Designing a minibinder against amicyanin

This site on amicyanin from Nocardiaceae poses a mixed chemical problem. It is made of loops, where nonpolar methionine, leucine, alanine and proline lie among charged and hydrogen-bonding side chains. A helical binder must cover the oily surfaces while leaving the polar groups either water or a partner. Every structure here is computed and every verdict on binding comes from a prediction about the interface, so nothing is measured.

Target sequence: MKALGLLAALSITLAATACSTSTTPAAPAEPAAENQVTVADRMFTPQSLTITAGETVTWVFADRAMAHNVVADDKSFRSELMQSGQFTHTFDTAGTYTYHCTPHPDMTATIIVEP

Starting binder, 83 residues: SSSDDDDEAYEFVKRLAKRNGVSLDLLMLIYVPVKKAVDNGGGEDEESINIELIDEYRSQVSEAQLRRFIREILRFIRRLRRR

In silico complex, binder last:
């Protein structure tokens, strides 16, 4: 527990509290980081991700017990074996891209790229 | 050909794990830092590479076995780089 940096917060909030409409719509939209796949526990999460052509997907490796990689079944992209860090790939062409992990062949997932 | 090198490395590590009765995942966690050391111009011998294993794997391998695995992996990677 470090650094509190949370002090003088009491005086100004009074008049703005009537604007409750601005605080409501943003809370529930936390489904996952946009265009991000978590690589851990012998799983790609989410297992299916839909993006638009021209967008970049980020795979975040967060597994201290296993090394994983990302290998396109059509061989169009491939990461190194990693236990932590990130791998990115930009999808320029619409299509459906399945991929897997080399040491864990039952570990599979899909990127759906729309026009 | 570099994708062939990656496939050969995976197959080598898989055989090494099977031959020594250790988990493939353990050897992959040794392989990754060894490969990175060699790629960065290091890894001249097994003593120059430090690998920290999580507790789960630390009980599966002695320090001597760990150094032996590092040495075997180093030899393999250096052979790949020479072709």
């Amino acid at each position: 527990m470090k650094a509190l940096g949370l002090l003088a917060a009491l005086s100004i909030t009074l008049a703005a509290t009537a604007c409750s409409t601005s605080t409501t719509p943003a809370a529930p939209a936390e489904p996952a980081a946009e265009n991000q796949v978590t690589v851990a526990d012998r799983m790609f999460t989410p297992q299916s991700l839909t993006i638009t052509a021209g967008e970049t997907v980020t795979w975040v490796f967060a597994d201290r017990a296993m090394a994983h990689n990302v290998v396109a079944d059509d061989k169009s992209f491939r990461s190194e074996l990693m236990q932590s860090g990130q791998f990115t790939h930009t999808f320029d062409t619409a299509g459906t891209y399945t991929y897997h992990c080399t040491p864990h062949p039952d570990m599979t997932a899909t990127i759906i790229v729309e026009p | 050909s570099s994708s062939d090198d990656d496939d050969e490395a995976y197959e080598f590590v898989k055989r090494l794990a099977k031959r020594n009765g250790v988990s493939l995942d353990l050897l992959m966690l040794i392989y990754v830092p060894v490969k990175k050391a060699v790629d960065n111009g290091g890894g001249e011998d097994e003593e120059s590479i430090n690998i920290e294993l999580i507790d789960e794997y630390r009980s599966q391998v002695s320090e001597a076995q760990l150094r032996r695995f590092i040495r075997e992996i180093l030899r393999f990677i250096r052979r790949l780089r020479r072709r």

In the starting model, the binder's first helix pairs Asp6 and Asp7 with target Arg78 and lays Tyr10 against target Thr102 and Pro103. Its second helix covers target Met66 and Leu81. Binder Ile54, in a loop, and Tyr57, in the third helix, both meet target Ala65. Each new design is made from the best design so far and compared with it.

Does binding survive L29A and K35L intact?

Prediction: No, it weakens. In the second helix, binder Leu29 rests against target Ala65, Met66 and Gln83, while Lys35 only grazes target Glu80. The variant has no reliable modelled placement. Alanine may leave too little side chain to fill the space, but its effect cannot be separated from the loss of the lysine.

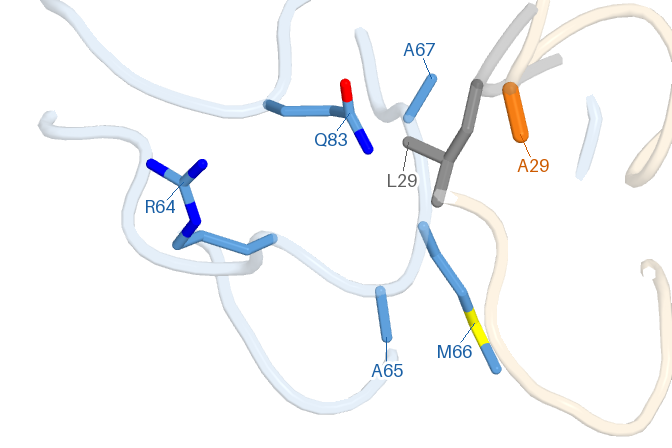
L29A beside target Ala65, Met66 and Gln83, with the old side chain gray, the new one orange and target residues blue. Only one of the repeated predictions is pictured each time, with dashes for its possible hydrogen bonds; only those that persist from model to model count as bonds in the text.

What happens to binding when the binder carries D7E, I54T and S62T?

Prediction: It probably deteriorates. Binder Asp7 forms a salt bridge with target Arg78, Ile54 leans on target Arg64 and Ala65, and loop residue Ser62 has no lasting contact. The new contacts are uncertain. A longer acid could disturb the bridge, and threonine offers less nonpolar surface than isoleucine.

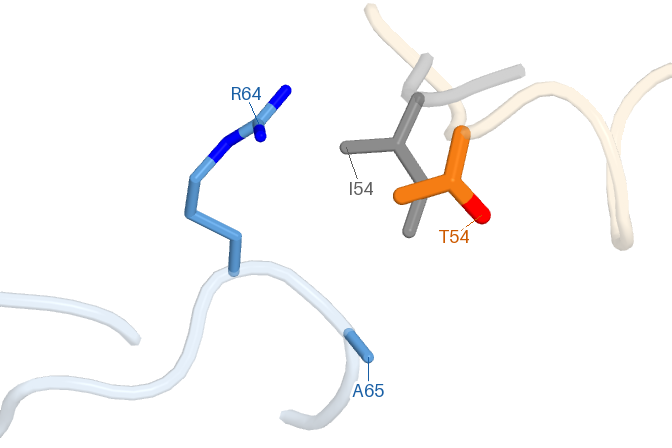
I54T beside target Arg64 and Ala65.

Would the binder bind better or worse after L29M and K35Y?

Prediction: Worse, apparently. Methionine keeps binder position 29 nonpolar but is more flexible than leucine, so it may settle less firmly against target Met66. Tyrosine also replaces a positive charge near target Glu80. With no dependable model of the complex, either could be responsible.

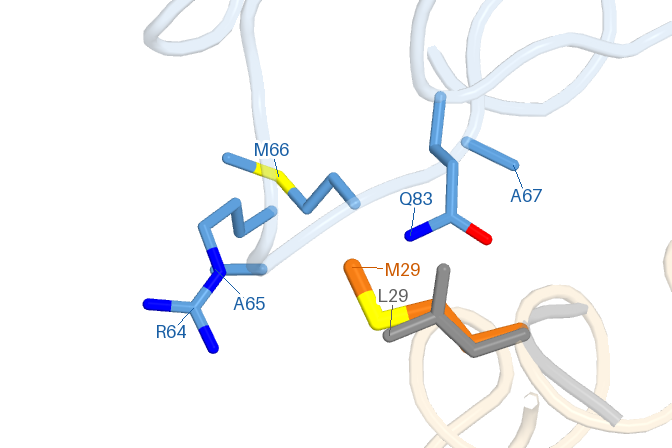
L29M laid onto the earlier design's pose, near target Ala65, Met66 and Gln83.

Were the binder to carry I54T and Q60E, how would it fare against the best design so far?

Prediction: Likely worse. Binder Gln60, in the third helix, makes no regular contact, so suspicion falls on the loss of isoleucine beside target Arg64 and Ala65. However, the variant cannot be placed with confidence, and the added negative charge may also matter.

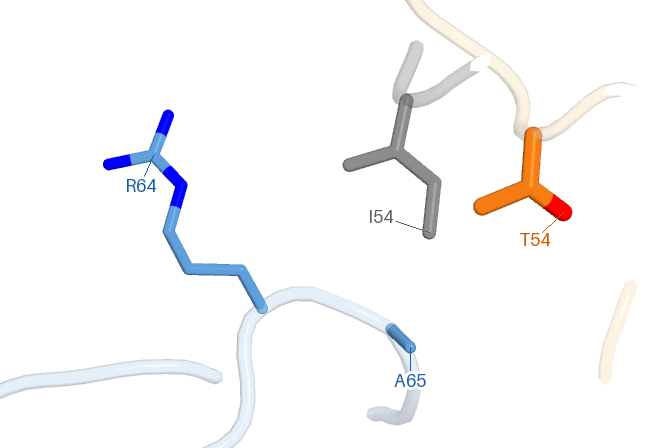
I54T with target Arg64 and Ala65.

Would passing over L24F and D25L mean missing a better binder?

Prediction: No, binding declines. In the second helix, binder Leu24 just brushes target Pro103, while Asp25 lies against target Met66 and hydrogen-bonds to target His104. A leucine side chain cannot make that bond, and phenylalanine adds bulk next door. Both are plausible costs, though no trustworthy arrangement emerges to show them.

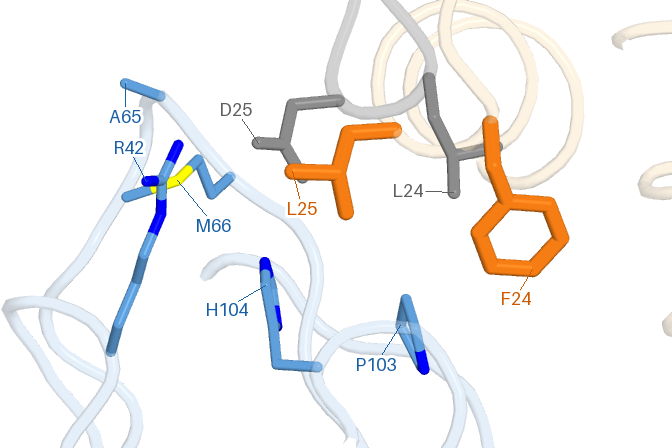
D25L and L24F near target Met66, Pro103 and His104.

Does binding hold up under D6E, L29K and E56L?

Prediction: No, it weakens. Binder Asp6 pairs with target Arg78 but also sits near the like charge of target Glu80. Binder Glu56, in the third helix, has no steady partner. Where the new side chains lie is unresolved. Lysine at position 29 may be costly, since tucking a charge against target Ala65 and Met66 would strip it of water.

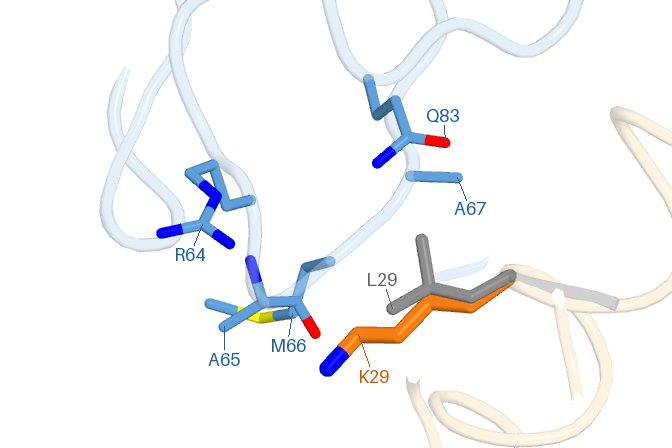
L29K laid onto the earlier design's pose, beside target Ala65, Met66 and Gln83.

What becomes of binding when the binder carries E52D?

Prediction: It probably deteriorates. The substitution keeps the charge and shortens a binder loop residue by one carbon. Glu52 has no consistent contact with the target, and the variant has no reliable placement, so the contacts do not explain this result.

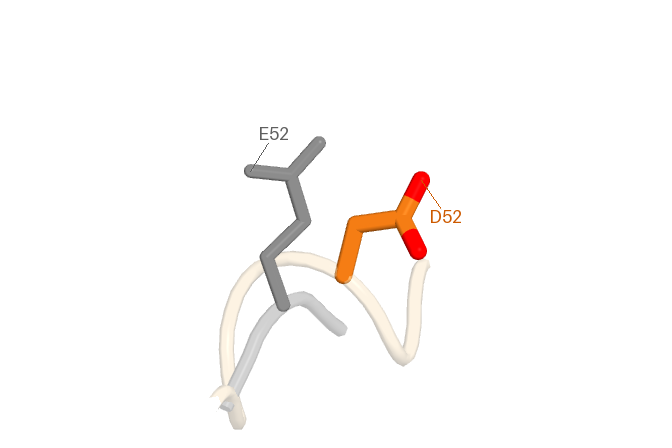
E52D, with no target residue close enough to be drawn.

Is binding better or worse after Y10R and I54R?

Prediction: Worse, apparently. Binder Tyr10 offers a broad ring to target Thr102 and Pro103, and aromatic rings generally pack well against proline. Arginine gives up that ring, and at binder position 54 it could repel target Arg64. Both explanations are inferences, as the complex is poorly defined.

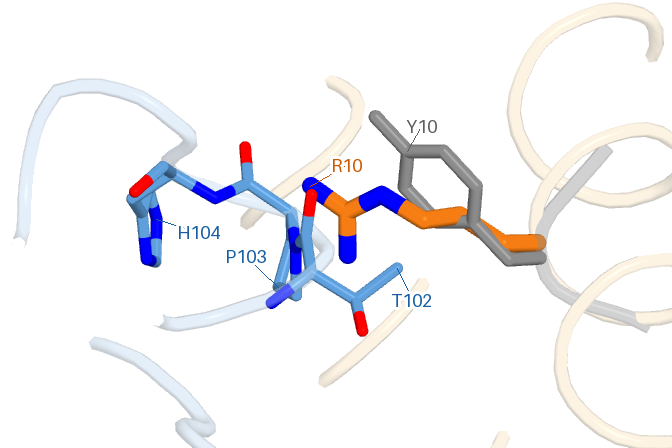
Y10R laid onto the earlier design's pose, near target Thr102, Pro103 and His104.

With L29K and K35R, how would the binder compare with the best design so far?

Prediction: Likely worse. K35R preserves the positive charge near target Glu80, whereas L29K puts a charge where leucine meets target Ala65 and Met66. No clear new contacts emerge. Both designs with Lys29 lose ground, which suggests a poor match, although neither tests it alone.

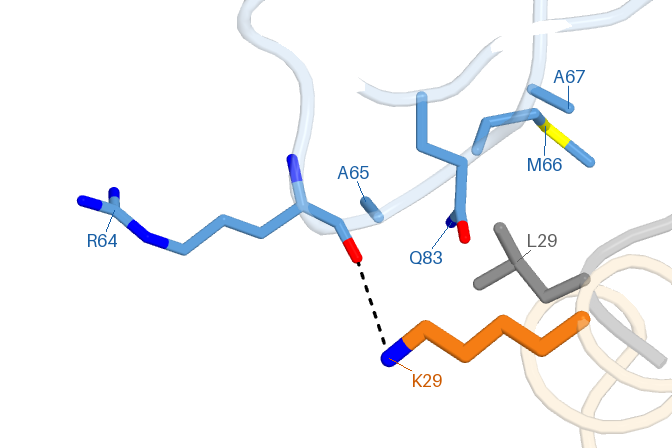
L29K near target Ala65, Met66 and Gln83.

Would leaving out a design with only I54T mean missing a better binder?

Prediction: No, binding declines. This design isolates a substitution seen earlier in combinations, and again its position on the target is uncertain. Threonine is branched like isoleucine but smaller and polar, so it probably covers target Ala65 and Arg64 less well. The starting binder remains the best design so far.

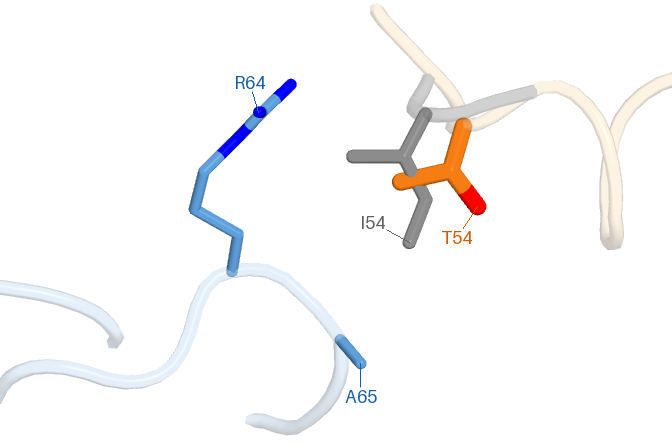
I54T next to target Arg64 and Ala65.

Does binding survive L24I intact?

Prediction: Yes, and it improves greatly. Binder Leu24 only skims target Pro103, and Ile24 has no steady contact at all. The gains appear in the binder's first helix: Asp6 now touches target Leu81, Asp7 hydrogen-bonds to target Thr102, and Tyr10 hydrogen-bonds to the backbone of target Pro103. Moving the side chain's branch point may adjust how the helices sit together, seating the first one better. L24I is carried forward.

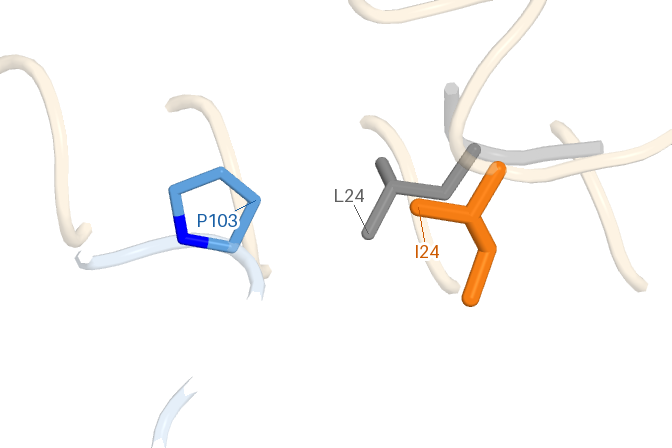
L24I near target Pro103.

What happens to binding when the binder carries Y10Q, M28V and L29F?

Prediction: It probably deteriorates sharply. All three positions touch the target in the best design so far: Tyr10 at target Thr102 and Pro103, second-helix Met28 at target Leu81, and Leu29 at target Ala65, Met66, Ala67 and Gln83. The variant finds no convincing placement. Glutamine loses the ring, valine shortens the reach and phenylalanine may crowd its neighbours, but their shares of the loss are unknown.

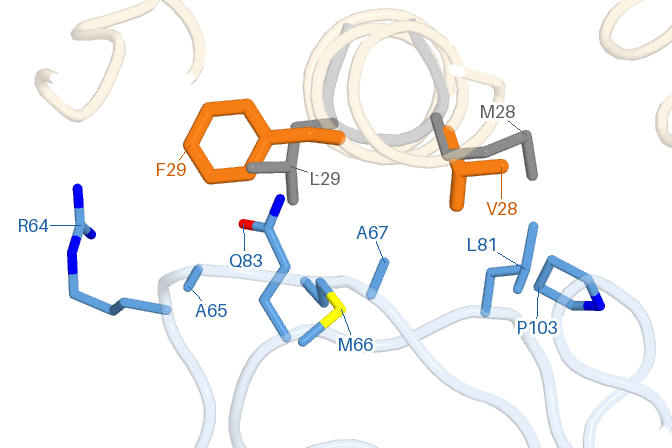
L29F and M28V near target Ala65, Met66, Leu81 and Gln83.

Would the binder bind better or worse after V13A and L29I?

Prediction: Better. Binder position 13, in the first helix, has no lasting target contact as either valine or alanine. Ile29 keeps leucine's contacts with target Met66 and Gln83 but gives up Ala65 and Ala67. Binder Tyr10 also loses its hydrogen bond, and Met28 leaves target Leu81. These losses do not explain the gain, which might come from packing within the binder. Both substitutions are carried forward.

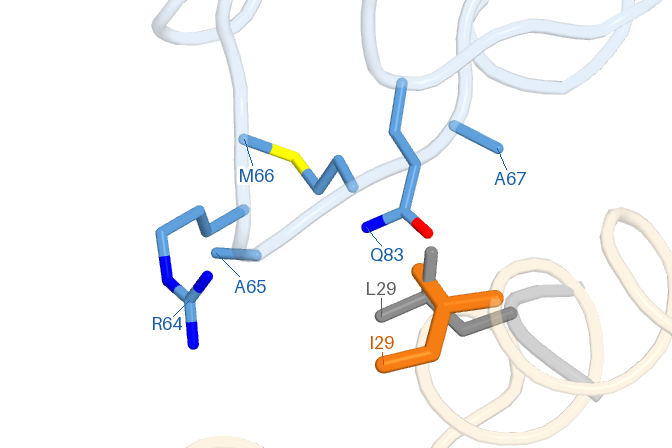
L29I beside target Ala65, Met66, Ala67 and Gln83.

Were the binder to carry S3F, D7E and P33N, how would it fare against the best design so far?

Prediction: Likely better. In the first helix, binder Ser3 touches target Arg78 and Glu80, with a backbone hydrogen bond to Arg78. Phe3 instead spreads across target Val71, Lys75 and Arg78, where valine and the carbon stems of the charged residues plausibly suit a ring. Binder Glu7 rests on target Thr102, giving up Asp7's hydrogen bond there and its salt bridge to Arg78. In the second helix, Asn33 hydrogen-bonds to target Gln83, whereas proline has no steady contact and tends to disrupt helices.

Elsewhere, binder Ser2 meets target Arg78. Binder Asp6 trades a hydrogen bond to the backbone of target Leu81 for one to Asn69 and regains its bridge to Arg78. Binder Asp39 no longer lies near the like charge of target Glu80. No single substitution can take the credit, and all three are carried forward.

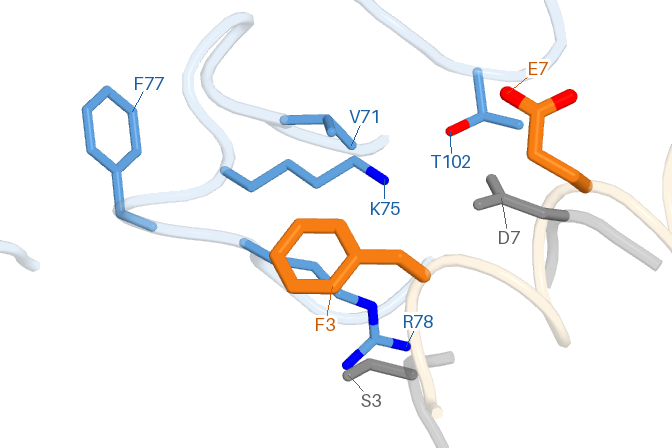
S3F and D7E, with the old binder laid onto the new pose, near target Val71, Lys75, Arg78 and Thr102.

Would passing over F3W and I29Y mean missing a better binder?

Prediction: No, binding declines steeply. Binder Trp3 keeps target Lys75 and Arg78 but loses Val71. Binder Ile29 reaches target Ala65, Met66 and Gln83 in the best design so far, while Tyr29 retains only Gln83. Binder Asp25 gains a salt bridge to target Arg42 and Val32 meets target Ala67, but Ser2 leaves target Arg78 and Ile54 leaves target Arg64. The larger side chains seem to sacrifice nonpolar fit, and the new contacts do not compensate.

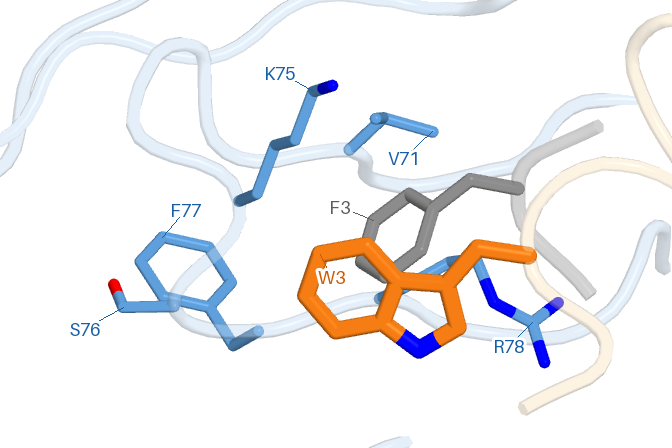
F3W beside target Val71, Lys75 and Arg78.

Does binding hold up under Y57E?

Prediction: No, it weakens greatly. Binder Tyr57 both lies against target Ala65 and hydrogen-bonds to its backbone, whereas Glu57 hardly reaches target Arg64 or Ala65. Farther away, binder Asp6 loses target Leu81 and Glu7 loses target Thr102. An acid near arginine might look attractive, but the tyrosine's packing and hydrogen bond appear to be worth much more.

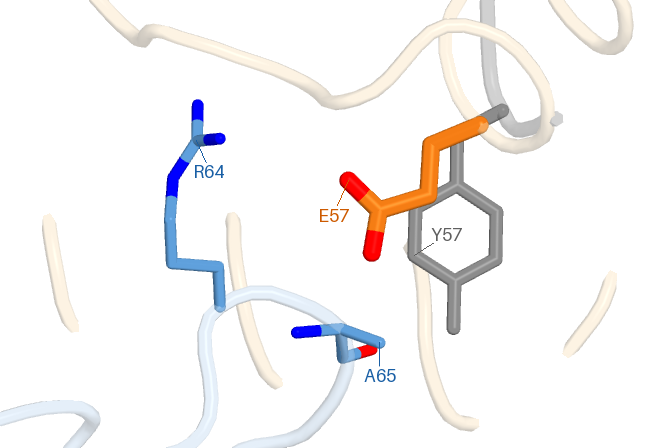
Y57E near target Arg64 and Ala65.

What happens to binding when the binder carries I29W?

Prediction: It probably deteriorates severely. Binder Trp29 keeps target Ala65 and adds a hydrogen bond to the backbone of target Arg64, but loses Met66 and Gln83. Binder Phe3 shifts from target Val71 and Lys75 to Ser79 and Glu80, and binder Ser2 leaves target Arg78 as Asp4 pairs with it. Such distant changes from one substitution suggest that the bulky ring pushes the binder out of position.

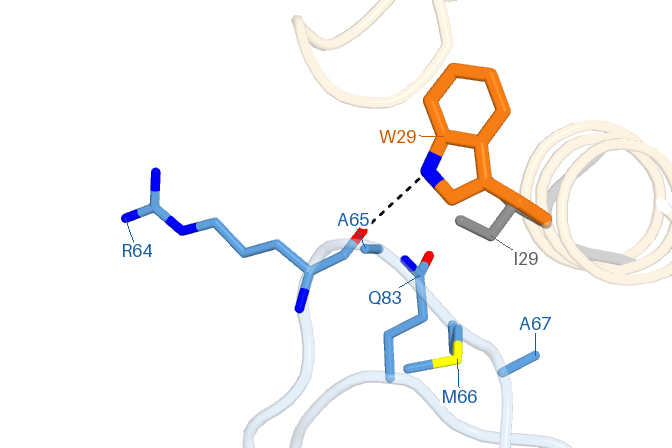
I29W beside target Arg64, Ala65, Met66 and Gln83.

The best design overall carries S3F, D7E, V13A, L24I, L29I and P33N. It is predicted to bind far better than the starting binder, and its interface is modelled with confidence.

Final sequence: SSFDDDEEAYEFAKRLAKRNGVSIDLLMIIYVNVKKAVDNGGGEDEESINIELIDEYRSQVSEAQLRRFIREILRFIRRLRRR

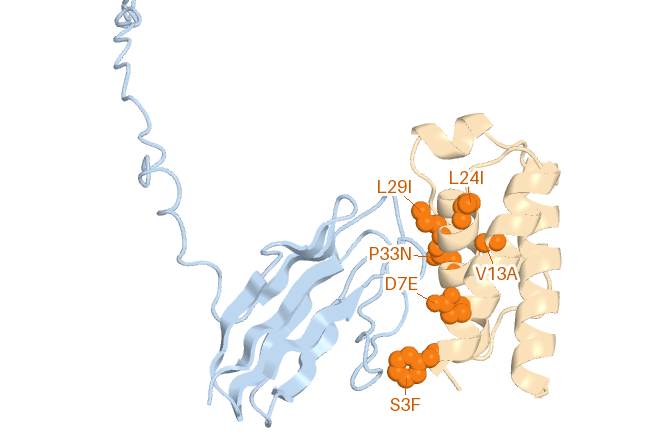
The final complex, with the target pale blue, the binder pale orange and side chains that differ from the start as orange spheres.

The predictions favor a nonpolar centre of moderate size. Binder Ile29 fits against target Ala65, Met66 and Gln83, while binder Met28, Tyr31 and Val32 gather around target Leu81. Single substitutions give the clearest support for isoleucine at binder position 54 and tyrosine at 57, both beside target Ala65, and for isoleucine at 24, which seems to act indirectly.

With less certainty, because they change only in combinations, the predictions favor binder Phe3 over target Val71, Lys75 and Arg78, and binder Tyr10 against target Pro103. Short polar side chains complete the modelled interface: binder Asp6 with target Asn69 and Arg78, Asp25 with target His104, and Asn33 with target Gln83.

The predictions disfavor tryptophan at binder position 29, and designs with other rings, lysine, methionine or alanine there also fall behind, though alongside other substitutions. They likewise argue against making position 54 polar or trading Tyr57 for an acid. On this target, they favor preserving a close nonpolar fit over gaining a hydrogen bond or salt bridge at its expense.